A minibinder against an HPr family phosphocarrier protein, mutation by mutation

The surface covered by this binder is a mostly nonpolar patch on an HPr family phosphocarrier protein from Eubacteriales. Two helical stretches of the target supply small residues, which leave shallow ground, and larger greasy ones, including an exposed phenylalanine. Basic side chains sit around the edge and offer partners for acidic groups. All structures and binding outcomes described here were computed, and none was measured, so whether any of these designs really binds is unknown.

Target sequence: MKEFSYVVTQAEGLHVRPAGILAKQAAKYQSDIWLLFNEKKVSARRLFAIMGLGVKCGASVTVQIEGPDEEQACQDILELFQNQL
Starting binder sequence: SPEEAAEVLDFKIAIQAALERTKREGGMSDALFQQVVGKLKVLDEAKTFRDLYRRLQAVAAEQLKSPDEPVRGFFREDVPRILEEIKRKIKAQ

Computed backbone of the complex, before any changes:
Amino acid sequence: MKEFSYVVTQAEGLHVRPAGILAKQAAKYQSDIWLLFNEKKVSARRLFAIMGLGVKCGASVTVQIEGPDEEQACQDILELFQNQL
Amino acid sequence: SPEEAAEVLDFKIAIQAALERTKREGGMSDALFQQVVGKLKVLDEAKTFRDLYRRLQAVAAEQLKSPDEPVRGFFREDVPRILEEIKRKIKAQ
Repeated sequence: MKEFSYVVTQAEGLHVRPAGILAKQAAKYQSDIWLLFNEKKVSARRLFAIMGLGVKCGASVTVQIEGPDEEQACQDILELFQNQL
Repeated sequence: SPEEAAEVLDFKIAIQAALERTKREGGMSDALFQQVVGKLKVLDEAKTFRDLYRRLQAVAAEQLKSPDEPVRGFFREDVPRILEEIKRKIKAQ
């Protein structure tokens, strides 16, 4: 299992555009990818559930990745957060 | 199939993008936007075009009765176009 936390820098948080980008990226991997925020845990593949978390700019979200390609998924998802979220 | 599931996700993204445009241009409050997002969560379960169509159509039928014009407007103006595109994918199978 791989895990990291990230402070969201996008002005709108993990809303419309960032949620779509994340969901589309997450669909490329075999591993389970989870977002944890405010004691909620949702799959990064569930677009509307991500939007419903209400993660705002400046909030910290935790990402957990577990599966056969977890190393590559973790690297790629972390880069996605750093560069586009 | 993985290909169909990927295209279904593209439709979900299109629905979200249309909703965001309605919020931005049409005076939908943050609270109202989140209520609609909550109603659309049932779409996350859809992995086929047919299931997505069925779920979206059901949400639209319910939300056209909303007392809030930005909500009715979204489901009246934007969603029918997306439903037609999904239907074309169903027919192409």

On the target, the helical part of the site comprised Val16, Gly20, Ala23 and Lys24, then Leu47, Phe48, Ala49, Met51 and Gly52. Glu12, His15, Arg46, Gly54 and Lys56 lay in loops. The 93-residue binder met this surface with its first two helices. In the starting model, the binder's Leu9, Ile13 and Ile15 on helix 1 and Val37, Leu40 and Leu43 on helix 2 covered nonpolar ground. Its Asp10 formed a salt bridge with the target's Lys24, and its Glu45 formed one with Arg46. Its Asp44 hydrogen-bonded to the target backbone at Leu47, Phe48 and Ala49. Each mutant below was compared with the reference, meaning the best design up to that point.

1. For the p.Lys12Leu + p.Lys87Ala mutant, the predicted binding affinity improved greatly, and both mutations were carried into the new reference. Position 12 is on helix 1, where the original lysine lay against the target's Phe48, and the leucine did the same. Position 87, on helix 4, touched nothing on the target before or after. Nearby, the binder's Gln16 shifted from Leu47 to Phe48, its Glu20 gained a hydrogen bond to the backbone of Val16, and its Phe33 left Met51. These modest changes do not clearly explain so large a gain, and the two mutations were not separated.

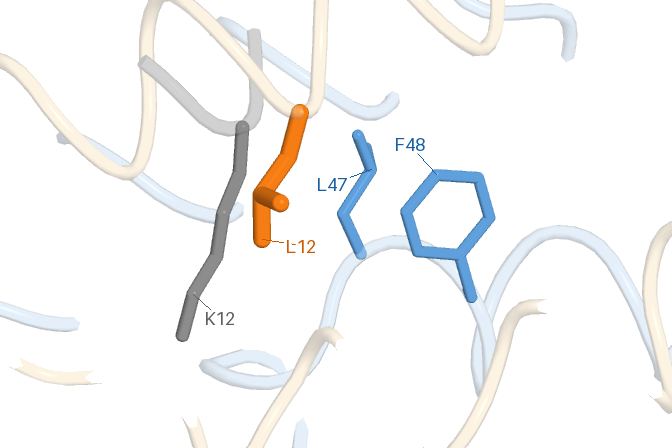
Close-up of p.Lys12Leu, with the old side chain in gray, the new one in orange and the target's Leu47 and Phe48 in blue. These views use one predicted model apiece and draw its polar contacts as dashes; the description keeps to bonds found in a majority of the models.

2. When p.Gln34Lys + p.Glu45Leu was applied, contact with the target was predicted to weaken, and the reference stayed as it was. Both positions are on helix 2. Gln34 had hydrogen-bonded to the target backbone at Met51, whereas Lys34 gave that up and brought its positive charge near the target's Lys56. Glu45 had formed a salt bridge with Arg46, which Leu45 only grazed. The likely reason is charge: one mutation placed like charges together and the other removed an attractive pair. Their shares in the loss cannot be told apart.

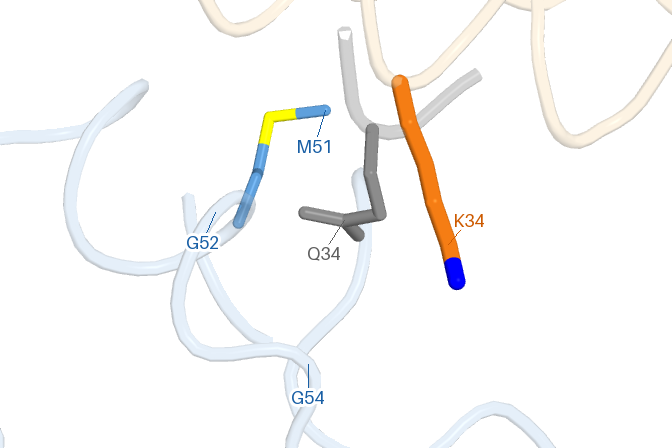
Close-up of p.Gln34Lys, with the target's Met51, Gly52 and Gly54.

3. The outcome of p.Ile13Gly for engagement of the target was a large predicted loss, and the mutation was dropped. In the reference, Ile13 on helix 1 rested against the target's Gly20 and Leu47. Glycine kept only a faint brush with Leu47. The binder's Glu20 and Gln34 also lost their hydrogen bonds to the target backbone, although Gln16 gained one at Val16. Glycine has no side chain to cover a nonpolar surface, which probably accounts for much of the loss.

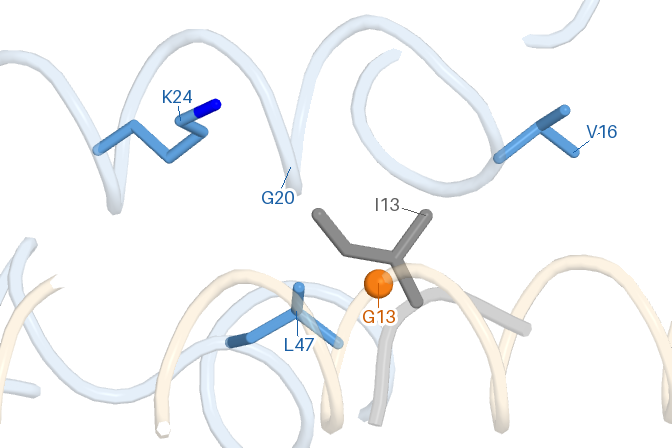
Close-up of p.Ile13Gly, with the target's Val16, Gly20, Lys24 and Leu47.

4. All told, the p.Ile13Met + p.Leu43Asn mutant was predicted to bind the target much more weakly, so the reference did not change. On helix 1, Met13 still covered Gly20 but met Lys24 in place of Leu47. On helix 2, Leu43 had sat against Phe48, and Asn43 made no lasting contact with the target. Asparagine is polar and a poor match for an aromatic ring, which may have contributed. Because the mutations came together, the loss cannot be assigned to either one.

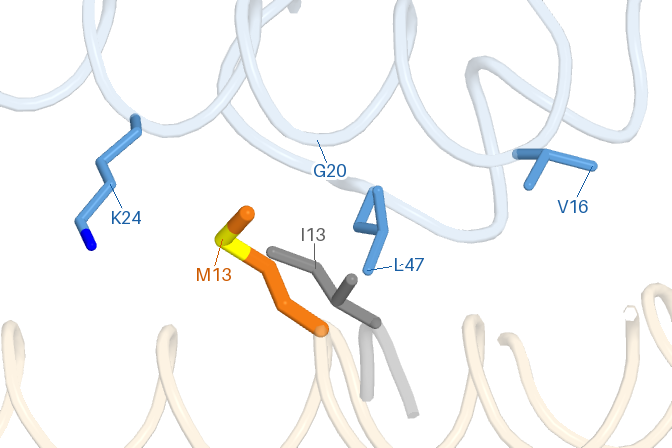
Close-up of p.Ile13Met, with the target's Val16, Gly20, Lys24 and Leu47.

5. In this binder, p.Leu12Lys + p.Glu45Gln greatly reduced predicted binding, and neither mutation was kept. Lys12 remained against the target's Phe48, just as Leu12 had. At position 45 the change was clearer: Glu45 had paired with Arg46, and Gln45 held on to nothing. A neutral glutamine cannot form a salt bridge, so that lost pairing is a plausible cause, but this double mutant does not prove it.

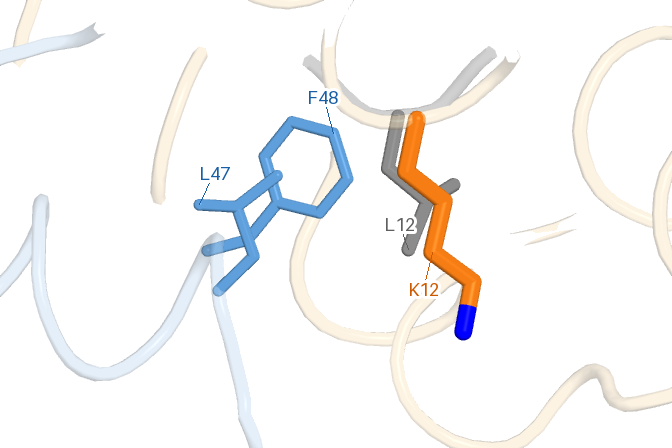
Close-up of p.Leu12Lys, with the target's Leu47 and Phe48.

6. Computed for p.Gln16Gly: tighter binding to the target, a plain gain that made this mutant the new reference. Gln16, on helix 1, had lain across the target's Val16, Phe48 and Met51, and the glycine grazed all three at most. Contacts appeared on helix 2 instead. The binder's Val37 reached Phe48, the backbone of its Lys41 hydrogen-bonded to Arg46, and its Asp44 formed a salt bridge with Arg46. Perhaps the much smaller residue let these neighbors settle closer to the target, which would outweigh what position 16 itself gave up.

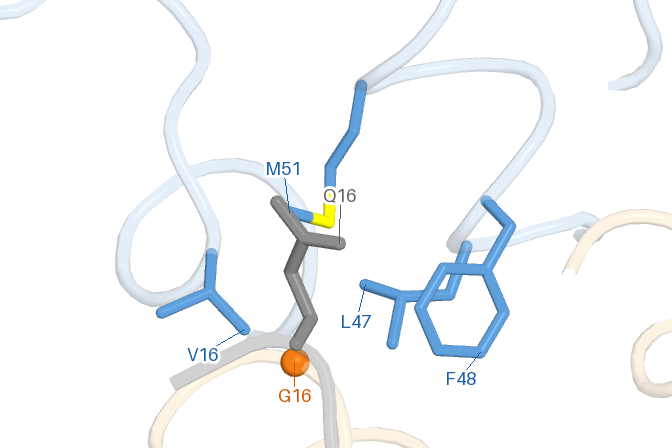
Close-up of p.Gln16Gly, with the target's Val16, Leu47, Phe48 and Met51.

7. For the p.Leu12Ser mutant, the predicted binding affinity held steady, and the reference kept Leu12. Serine is smaller and more polar than leucine, yet it still touched the target's Phe48, and no other contact changed. The inference is that Phe48 drew little of its cover from this position.

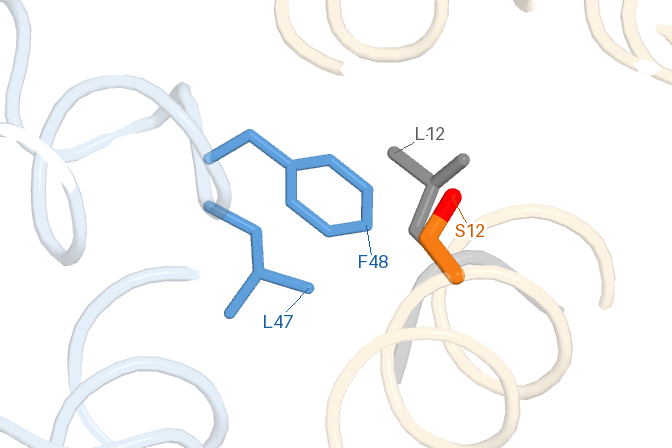
Close-up of p.Leu12Ser, with the target's Leu47 and Phe48.

8. When p.Ile15His was applied, contact with the target was predicted to weaken, and the reference stood. Ile15, on helix 1, had rested against the target's Phe48, while His15 of the binder found no lasting partner. Histidine is more polar than isoleucine, which probably made it a poorer cover for this nonpolar ring.

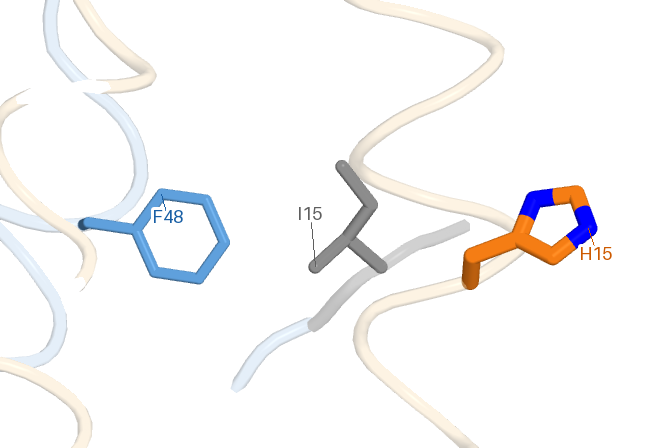
Close-up of p.Ile15His, with the target's Phe48.

9. The outcome of p.Asp44Leu for engagement of the target was a predicted loss, and Asp44 was retained. On helix 2, this aspartate had formed a salt bridge with the target's Arg46 and hydrogen bonds to the backbone at Leu47, Phe48 and Ala49. Leu44 lay against Arg46, Leu47 and Phe48 but could make none of those polar contacts. The binder's Lys41 also lost its backbone hydrogen bond to Arg46 and its touch on Ala49. The added greasy contact apparently did not repay the lost charge and hydrogen bonding.

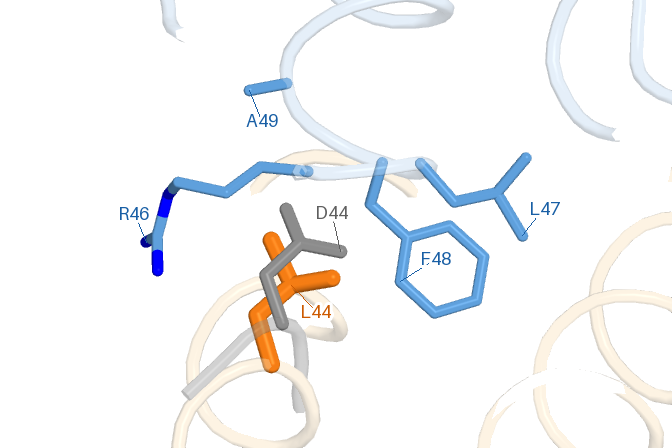
Close-up of p.Asp44Leu, with the target's Arg46, Leu47, Phe48 and Ala49.

10. All told, the p.Asp30Asn mutant was predicted to bind the target no differently, and the reference was unchanged. Position 30 is on helix 2 at the margin of the interface, where both aspartate and asparagine made only slight contact with the target's Lys56. The Lys41 backbone hydrogen bond to Arg46 disappeared without a visible penalty. Asp30 was probably too loosely engaged for its negative charge to count for much.

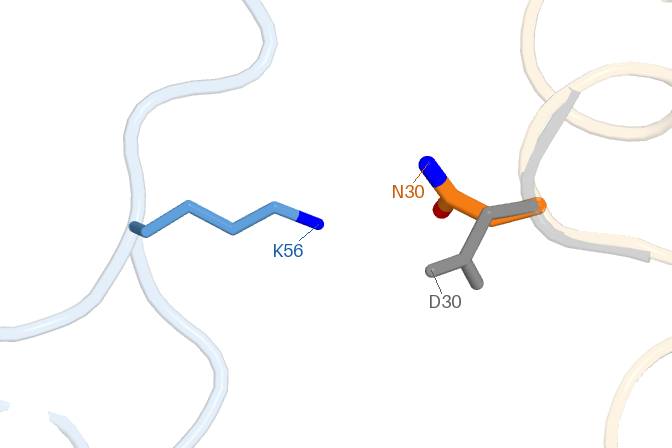
Close-up of p.Asp30Asn, with the target's Lys56.

11. In this binder, p.Glu20Pro greatly reduced predicted binding, and the mutation was dropped. Glu20, on helix 1, had hydrogen-bonded to the target backbone at Val16 and lain against Val16 and Met51, despite sitting near the like-charged Glu12 of the target. Pro20 kept none of this. The binder's Phe33 picked up His15 and Met51, but that did not make up the difference. Proline's nonpolar ring cannot replace the glutamate's hydrogen bond, which probably explains part of the loss.

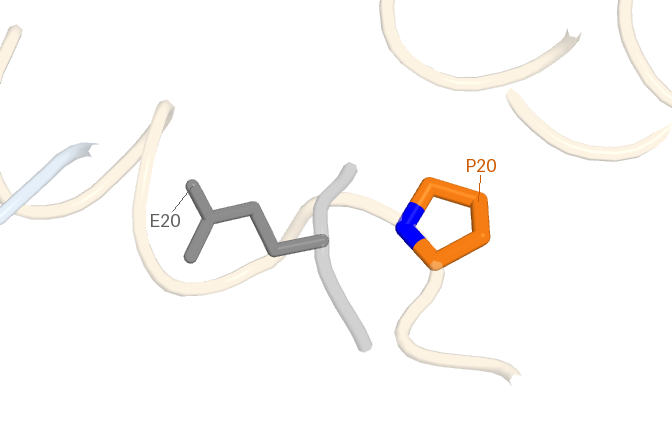
Close-up of p.Glu20Pro, with the old binder laid onto the new pose and no target residue near enough to be drawn.

12. Computed for p.Leu12Pro + p.Lys41Arg: weaker binding to the target, so the reference remained in place. Pro12 still met the target's Phe48. On helix 2, Arg41 stayed against Phe48 and Ala49 but lost the backbone hydrogen bond to Arg46, and the neighboring Asp44 lost its salt bridge with the same residue. The binder's Glu20 gained contact with His15. Weaker engagement of Arg46 is the likeliest reason, though which mutation caused it was not resolved.

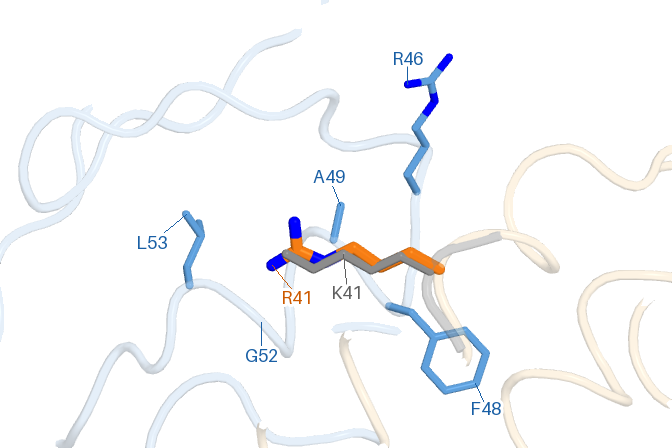
Close-up of p.Lys41Arg, with the target's Arg46, Phe48, Ala49, Gly52 and Leu53.

13. For the p.Val37Tyr mutant, the predicted binding affinity declined, and Val37 was kept. This helix 2 position touched the target's Phe48 and Met51 with either residue. The losses were beside it: Gln34 no longer hydrogen-bonded to the backbone of Met51, nor did the Lys41 backbone to Arg46. Tyrosine is much larger than valine, and its bulk may have disturbed these neighbors.

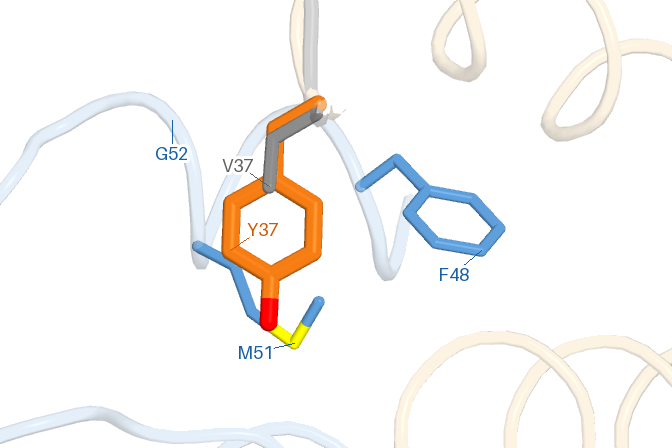
Close-up of p.Val37Tyr, with the target's Phe48, Met51 and Gly52.

14. When p.Leu40Met was applied, contact with the target was predicted to persist unchanged, and the reference kept Leu40. Both side chains covered Phe48 from helix 2. Leucine and methionine are both nonpolar and similar in size, which fits the even result.

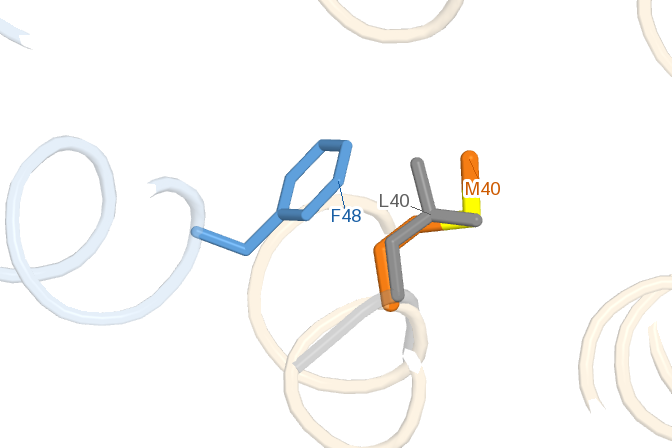
Close-up of p.Leu40Met, with the target's Phe48.

15. The outcome of p.Leu12Lys for engagement of the target was no predicted change, and Leu12 stayed in the reference. Here the mutation was tested alone, with Gly16 beside it. Lys12 touched the target's Phe48 as Leu12 had, and nothing else shifted. Lysine carries a charge, but its long carbon chain can probably cover an aromatic ring well enough.

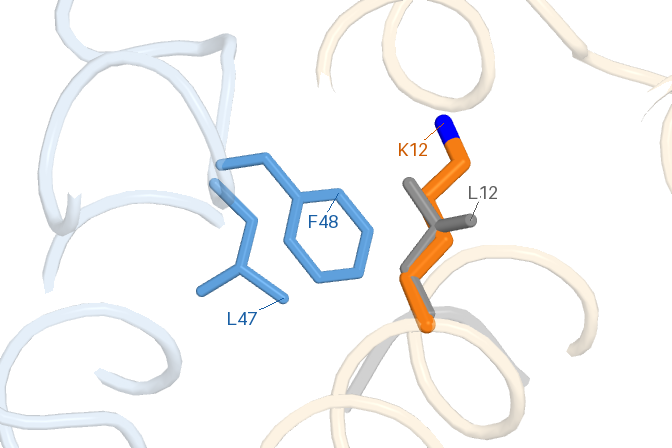
Close-up of p.Leu12Lys in the Gly16 background, with the target's Leu47 and Phe48.

16. All told, the p.Leu12Glu + p.Gly16Tyr mutant was predicted to bind the target much more weakly, and neither mutation was kept. The binder's Glu12 still met Phe48, and its Tyr16 spread over the target's Val16, Phe48 and Met51. Even so, Glu20 lost its hydrogen bond and its contact at Val16, and Gln34 lost its hydrogen bond at Met51. The bulky tyrosine may have displaced both, but the two mutations were not separated.

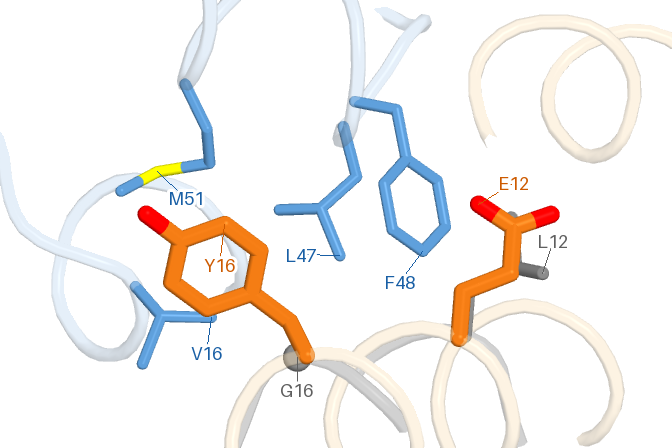
Close-up of p.Leu12Glu + p.Gly16Tyr, with the target's Val16, Leu47, Phe48 and Met51.

The best design overall was therefore the mutant from paragraph 6, which carried p.Lys12Leu, p.Gln16Gly and p.Lys87Ala. It was predicted to bind far better than the starting binder.

Final binder sequence: SPEEAAEVLDFLIAIGAALERTKREGGMSDALFQQVVGKLKVLDEAKTFRDLYRRLQAVAAEQLKSPDEPVRGFFREDVPRILEEIARKIKAQ

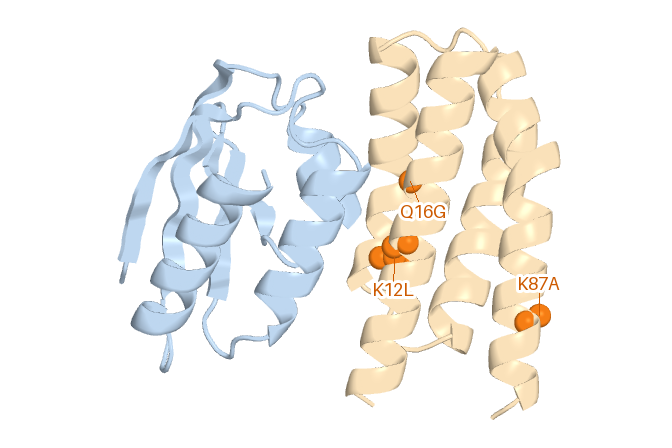
The whole final complex, with the target in pale blue, the binder in pale orange and the side chains that differ from the start shown as orange spheres.

What this target wants from a binder, as far as the predictions show, is a nonpolar core framed by well-placed acidic and polar groups. Around Phe48, they favored nonpolar side chains at binder positions 15 and 40, where leucine and methionine served equally well at 40. Leu43 probably belongs with them, although it was tested only alongside another mutation. Position 13 needed a real side chain against Gly20 and Leu47, and glycine there was costly.

At the polar edge, the predictions favored Asp44, which answered both Arg46 and the nearby backbone, and Glu20, which hydrogen-bonded at Val16. Glu45 against Arg46 and Gln34 at Met51 also look worth keeping, but their replacements were always tested in pairs. Asp10 against Lys24 makes chemical sense and was never tested.

Size mattered as well. Glycine was favored over glutamine at position 16, and valine over tyrosine at 37. Position 12 was forgiving: leucine, serine and lysine scored alike once Gly16 was in place, so the large early gain cannot be confidently credited to Leu12.

The predictions advise against greasy replacements for Asp44, proline at position 20 and polar residues facing Phe48 at position 15. More tentatively, they caution against added positive charge near Lys56 and bulk at position 16. A new side chain that touches the target is not enough if its neighbors lose their own contacts.